Target, a DUF5680 domain-containing protein from Kurthia: MGDLKAFIWKVKKSIYAENADHYVQGGLRHTTFKDGFYHFENQEIGHRYYSGHEVIYKKDEPIWTMVYSGGILNDDIGEKRLLSFLRRALVEEERTNILRGPSFYQEEHLLYLNEFYGGIDRFSGREYIRFGTHIIYELHYSGGLLD

Starting design, a 94-residue minibinder: SEFLEELADALARELKEKGLSKSLINRVANVIRYFDLPNDEVEIILKGAARKAVEDGEADKLIKVLEKLIEEFKDDPEKVEAVRAALEVVKRLS

Structure prediction before any mutation:
């Protein structure tokens, strides 16, 4: 359990802080990351509204998954600025929760919120972003251990 | 709103008086002062503060703060509801 949480942190840093590359195959964007006995695979489709699937393997056996869908509801601040803020929120550490981002994260008039239930072994939640009084982004997610 | 400002001011005051970290005070006070949030989102913010207090080893101090605020706002069900939700989280995690 602790090793899985540590690996998820590395994945989040690689993807969201270090802007890891992806490739496109069959209309899907694929992102992978490997460290030791663990590897991560993600397939995602869509652009403003999108959905995706994450799987983590240990010694080539799938052990954890997450599915999600959501996206941009309003782009008054621009898609690039919105997604950059989202990436900064997603790498903010909250040690009692590794799922998506922290419970909240703020930069001036931008507020990221994450309401979730359960933990790494079985969870569901939603994240969203306010610009002032308006919700401009929302995504729902769920997942957990695969046995 | 005036309700959120009263809650934010009382929370910031009690967090400071009980000696919780400046980081926690700033995060919570900033959010409450900049946004007109519905009660369910205030609850998310306070739950987040509870998690941070546990992570920083300050759970006992935060429990005292939240219990003090429940007594202070005992005649204001909306404020009490949000504070009790956070109290439940810190007690569960600690």
């Amino acid at each position: 359990m602790g090793d899985l949480k540590a690996f998820i942190w590395k994945v989040k840093k690689s993807i969201y802080a270090e802007n890891a590359d992806h490739y496109v195959q069959g209309g899907l964007r694929h992102t992978t990351f490997k460290d030791g006995f663990y590897h991560f695979e993600n397939q995602e489709i869509g652009h403003r509204y999108y959905s995706g699937h994450e799987v983590i393997y240990k010694k080539d056996e799938p052990i954890w998954t997450m599915v999600y869908s959501g996206g941009i509801l309003n782009d008054d601040i621009g898609e690039k600025r919105l997604l950059s803020f989202l990436r900064r929120a997603l790498v903010e550490e909250e040690r009692t929760n590794i799922l998506r981002g922290p419970s909240f994260y703020q930069e001036e008039h931008l507020l990221y919120l994450n309401e979730f239930y359960g933990g790494i072994d079985r969870f569901s939640g939603r994240e969203y972003i306010r610009f002032g009084t308006h919700i401009i982004y929302e995504l729902h997610y769920s997942g957990g251990l695969l046995d | 709103s005036e309700f959120l400002e009263e809650l934010a001011d009382a929370l910031a005051r009690e967090l400071k008086e009980k000696g919780l970290s400046k980081s926690l005070i700033n995060r919570v006070a900033n959010v409450i002062r900049y946004f007109d949030l519905p009660n369910d989102e205030v609850e998310i913010i306070l739950k987040g503060a509870a998690r941070k207090a546990v992570e920083d080893g300050e759970a006992d101090k935060l429990i005292k703060v939240l219990e003090k605020l429940i007594e202070e706002f005992k005649d204001d069900p909306e404020k009490v509801e949000a504070v009790r939700a956070a109290l439940e989280v810190v007690k569960r995690l600690s």

The site comprised several target strands, bearing Phe104, Leu111, Leu113, Glu115, Tyr128 and Arg130, and nearby loops. The binder's second helix and the loop after it rested on target Phe104, His109 and Leu111, while its third helix stretched from target Arg130 to the loop at Glu94 to Thr96. All structures and outcomes here were computed, and none was confirmed by experiment. Each step mutated the incumbent, the best binder so far.

## Step 1: Ile44 to Asn

Ile44 to Asn gave a far worse predicted binder and was discarded. The isoleucine, on the third helix, had lain against target Leu113 and Glu115. With asparagine, the binder could not be placed reliably, suggesting that a short polar amide was a poor substitute for that hydrocarbon surface.

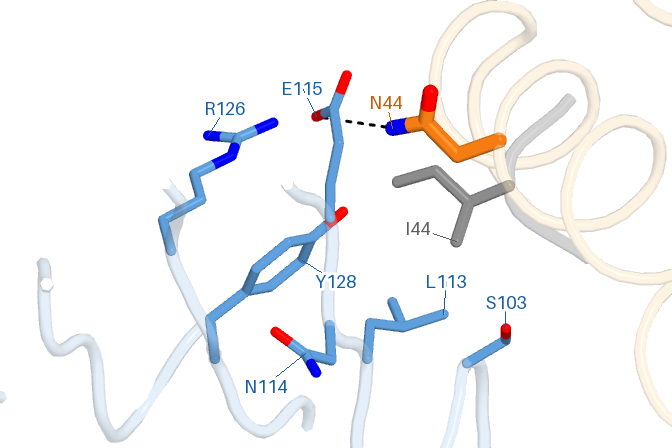
Ile44 to Asn, with the old side chain gray, the new one orange, and target residues, including Leu113 and Glu115, blue. Dashes in these pictures mark polar contacts in a single prediction; the discussion ignores those that don't recur across predictions.

## Step 2: Pro38 to Ser

With Pro38 changed to Ser, the design was predicted to bind more strongly than the incumbent and replaced it. The loop proline had only grazed target Arg130, and serine made no lasting contact. However, binder Asp36 gained a backbone hydrogen bond to Arg130, while binder Leu37 left target Leu111. Removing the rigid ring may have let the loop resettle.

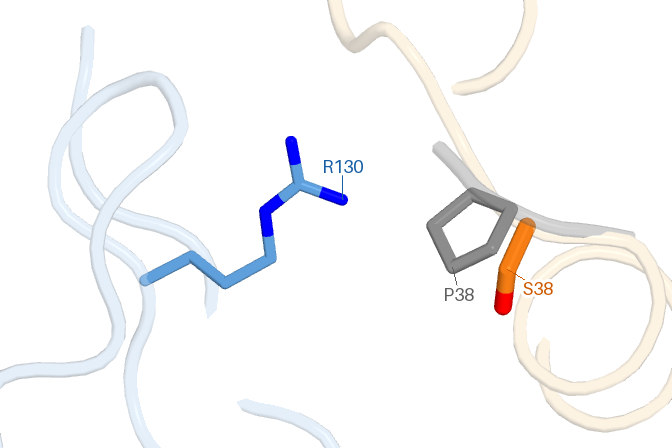
Pro38 to Ser, beside target Arg130.

## Step 3: Gly48 to Lys

The Gly48 to Lys variant showed greatly reduced predicted binding and was dropped. Glycine had skimmed target Ser103 and Phe104. Lysine found no stable partner, and the binder sat differently, probably because this close approach of the third helix left little room for a side chain.

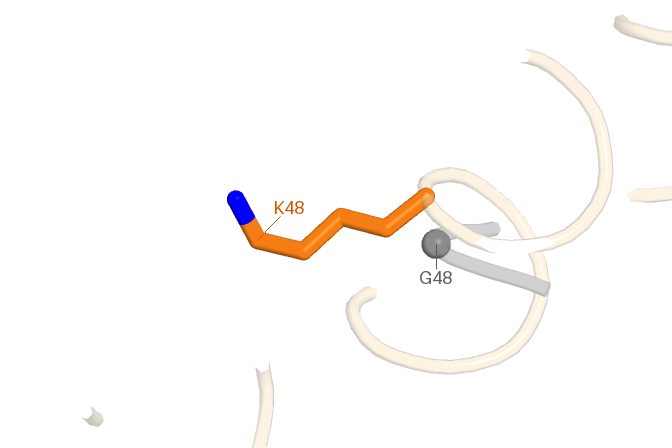
Gly48 to Lys, with the old binder overlaid on the new pose and no target residue near enough to draw.

## Step 4: Glu41 to Met

Glu41 to Met counted as a heavy loss for modelled binding, so the incumbent stood. This third-helix glutamate had touched target Leu113, hydrogen-bonded to Tyr128 and formed a salt bridge with Arg130. Methionine held none of these contacts, and the pose changed. The carboxylate had apparently helped to orient the helix.

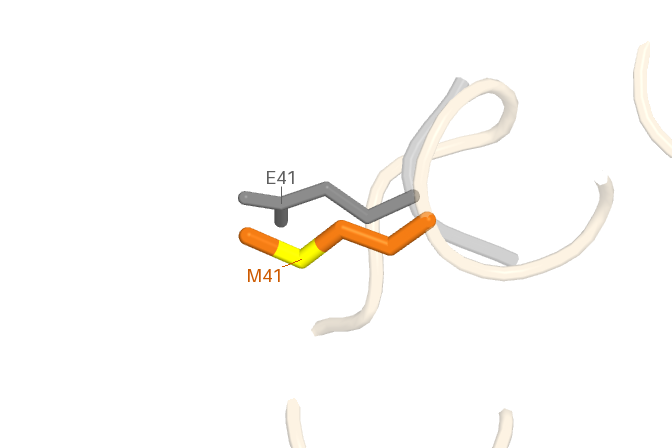
Glu41 to Met, with the old binder superimposed on the new pose and no target residue within drawing range.

## Step 5: Leu15 to Met

By the model's account, Leu15 to Met probably enhanced recognition of the target, and it was kept. Neither residue at this first-helix position made steady contact with the target. Binder Arg51 nevertheless gained a hydrogen bond to target Thr96 and contact with Asn97. The effect seemed indirect, by a route the contacts did not reveal.

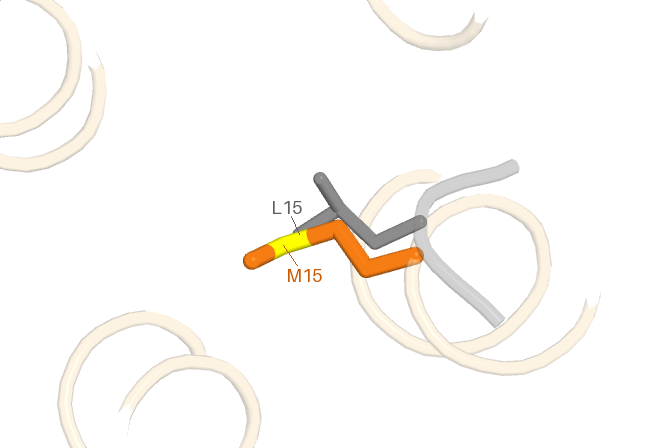
Leu15 to Met, with no target residue close enough to show.

## Step 6: Phe35 to Thr

Phe35 to Thr made a worse predicted binder and was rejected. From the binder's loop, the ring had contacted target Gln106, His109, Leu111, Arg130 and Gly132. Threonine merely brushed Gln106, Leu111 and Arg130, and was presumably too small to cover the patch. Binder Arg51 also lost its hydrogen bonds to target Thr96 and its contact with Asn97.

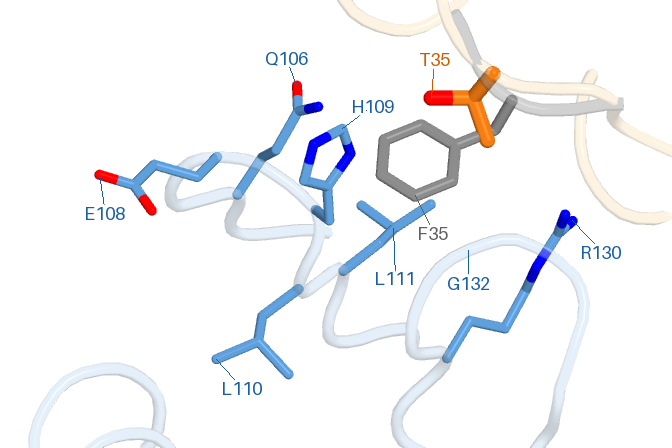
Phe35 to Thr, among target residues including Gln106, His109, Leu111 and Arg130.

## Step 7: Arg51 to Glu

With Arg51 changed to Glu, the design was expected to bind more weakly than the incumbent, which remained. Arginine had reached from the third helix to target Glu94, Thr96, Asn97 and Phe116, hydrogen-bonding to Thr96. Glutamate still touched Thr96 and bonded to target Ser103, but brought negative charge near Glu94. Repulsion plausibly contributed, and binder Glu55 also lost some of its hold on that loop.

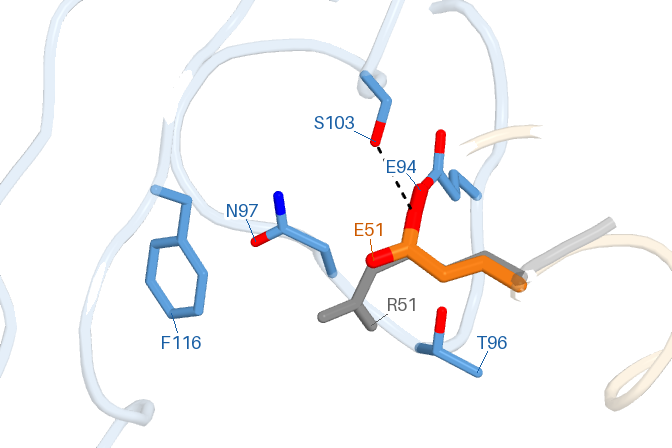
Arg51 to Glu, with target Glu94, Thr96, Asn97, Ser103 and Phe116.

## Step 8: Ile44 to Leu and Glu55 to Gly

The variant combining Ile44 to Leu with Glu55 to Gly showed reduced computed binding and was set aside. Leucine still met target Leu113 and Glu115, though not Ser103. Farther along the helix, Glu55 had lain against target Glu94, Arg95 and Thr96 in a hydrogen-bond network, of which glycine kept only a backbone bond to Arg95. That loss was a plausible cause, but neither mutation was tested alone.

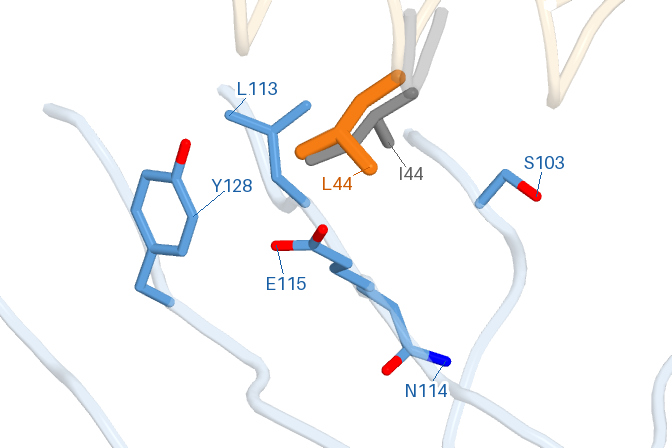
Ile44 to Leu, near target Ser103, Leu113 and Glu115.

## Step 9: Arg27 to Val

Arg27 to Val amounted to a severe setback for predicted binding and was not retained. The arginine, on the second helix, had leaned on target Phe104, and with valine no dependable pose emerged. Valine lacked both the reach and the positive charge that suit an aromatic face, although this contact alone hardly explained so large an effect.

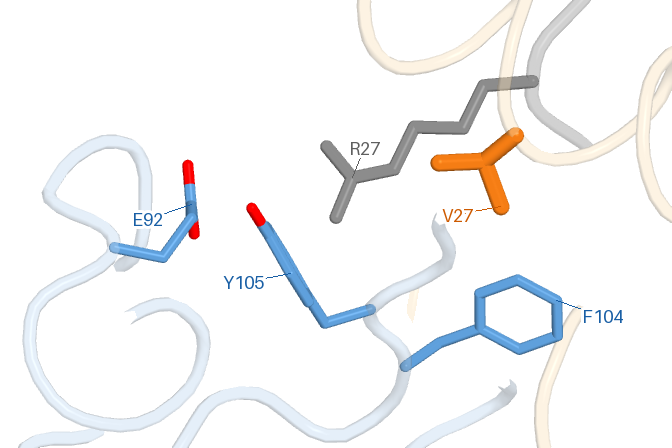
Arg27 to Val, with target Glu92, Phe104 and Tyr105.

## Step 10: Ile44 to Lys

According to the model, Ile44 to Lys probably impaired recognition severely, and isoleucine stayed. Lysine formed a salt bridge with target Glu115 but gave up Ser103 and Leu113 and approached the like charge of Arg126. The ion pair apparently could not repay the lost nonpolar packing and added repulsion.

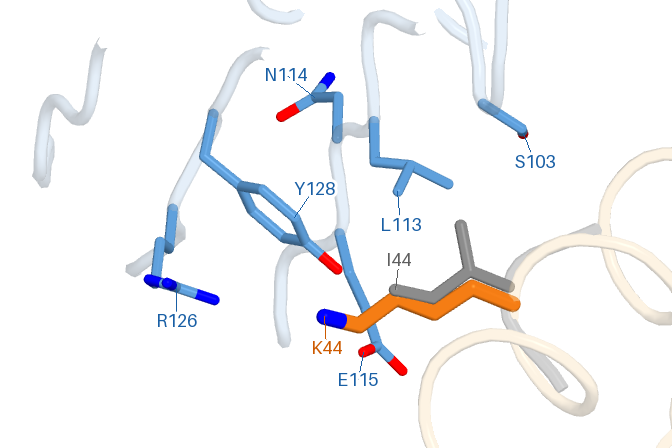
Ile44 to Lys, near target Leu113, Glu115 and Arg126.

## Step 11: Asp40 to Asn and Ala86 to Gly

Asp40 to Asn with Ala86 to Gly yielded a better predicted binder, and both were carried forward. Aspartate, on the third helix, had made no steady contact, whereas asparagine hydrogen-bonded to target Glu115. A neutral donor plausibly suited that acidic neighbour better. Binder position 86, on the fifth helix, had no stable target contact before or after, but its contribution could not be separated.

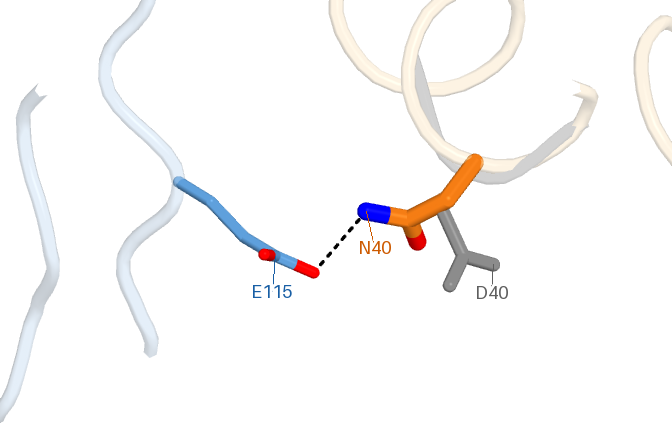
Asp40 to Asn, beside target Glu115.

## Step 12: Phe35 to Ile and Glu41 to Met

With Phe35 changed to Ile and Glu41 to Met, the design was predicted to bind far more weakly than the incumbent and was discarded. Isoleucine made a backbone hydrogen bond to target Arg130 but lost the ring's contacts with Gln106, His109, Leu110 and Leu111. Methionine touched target Leu113, Tyr128 and Arg130 without glutamate's hydrogen bond or salt bridge. Both losses may have mattered, as steps 4 and 6 suggested.

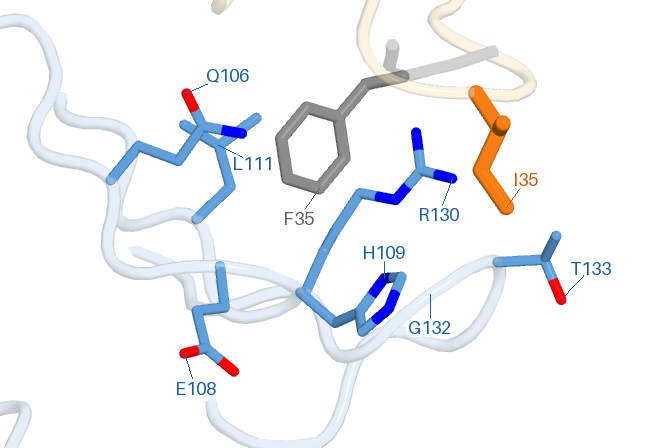
Phe35 to Ile, among target residues including Gln106, His109, Leu111 and Arg130.

## Step 13: Val31 to Phe

The Val31 to Phe variant showed sharply reduced modelled binding and was rejected. Valine, on the second helix, had nestled against target Phe104, Gln106 and Leu111. Phenylalanine still met Phe104 and Leu111 and made a backbone hydrogen bond to Gln106, but the binder shifted. The ring was probably too bulky for the original fit.

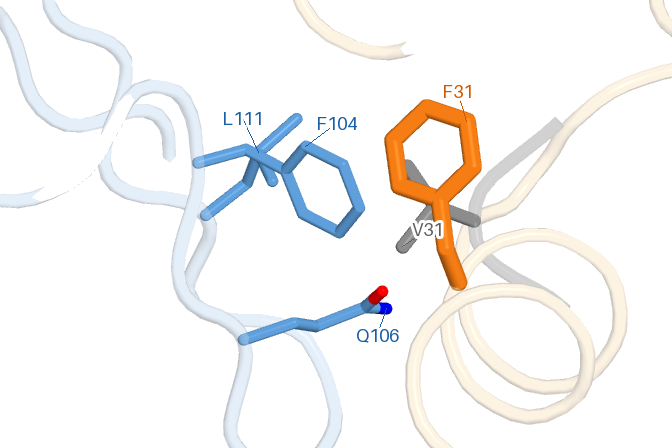
Val31 to Phe, with target Phe104, Gln106 and Leu111.

## Step 14: Ile44 to Arg

In the model, Ile44 to Arg probably weakened recognition greatly, leaving the incumbent in place. Arginine gained a salt bridge to target Glu115 and a hydrogen bond to Tyr128, but, like lysine, left Leu113 and neared positively charged Arg126. Binder Asn40 also lost its bond to target Glu115. Polar gains again seemed a poor exchange for nonpolar fit.

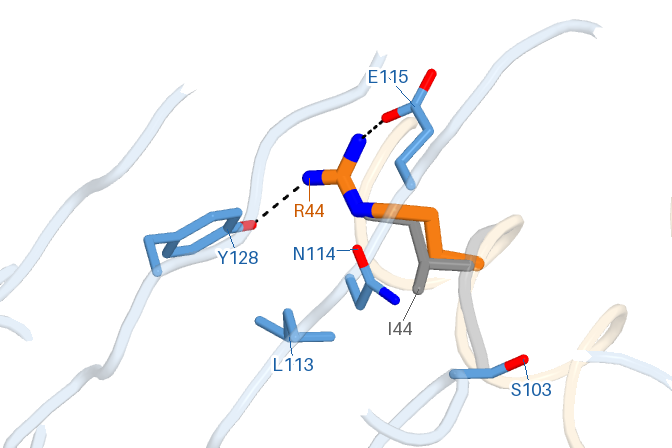
Ile44 to Arg, near target Leu113, Glu115 and Tyr128.

## Step 15: Gly48 to Asn and Glu55 to Asp

Gly48 to Asn with Glu55 to Asp ranked as a large loss for predicted binding, and neither was kept. Asparagine pressed against target Ser103 and Phe104. The shorter aspartate formed a salt bridge with target Arg95 but lacked glutamate's hydrogen bonds to Arg95 and Thr96. Crowding, reduced reach or both could have been responsible.

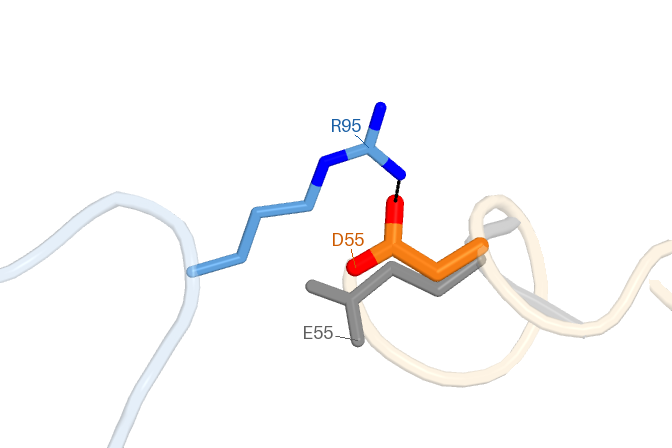
Glu55 to Asp beside target Arg95, with the old binder overlaid on the new pose.

## The resulting design

The best design overall: SEFLEELADALAREMKEKGLSKSLINRVANVIRYFDLSNNEVEIILKGAARKAVEDGEADKLIKVLEKLIEEFKDDPEKVEAVRAGLEVVKRLS

It carried Leu15 to Met, Pro38 to Ser, Asp40 to Asn and Ala86 to Gly. Its interface was confidently modelled, and its predicted binding was far better than the starting design's.

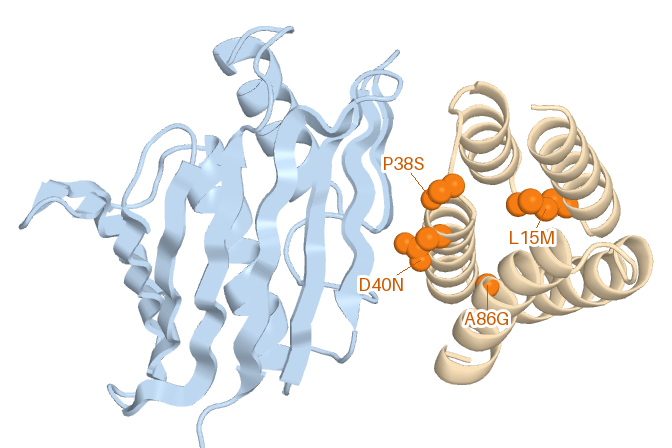
The final complex, with the target pale blue, the binder pale orange, and side chains differing from the start as orange spheres.

The predictions favored a nonpolar binder core over target Phe104, Leu111 and Leu113: compact Val31, aromatic Phe35, and aliphatic Ile44 beside Ile45, which was never varied. They also favored keeping tiny Gly48 and long Arg27.

Around that core, they favored matched polar groups: binder Glu41 for target Tyr128 and Arg130, binder Arg51 and Glu55 for the target loop at Glu94 to Thr96, and possibly binder Asn40 for target Glu115. They disfavored bulk at binder positions 31 and 48, polar or positive side chains at 44, negative charge at 51, and removal of the ring at 35 or the carboxylate at 41. Every predicted gain came from positions that had made little or no contact with the target.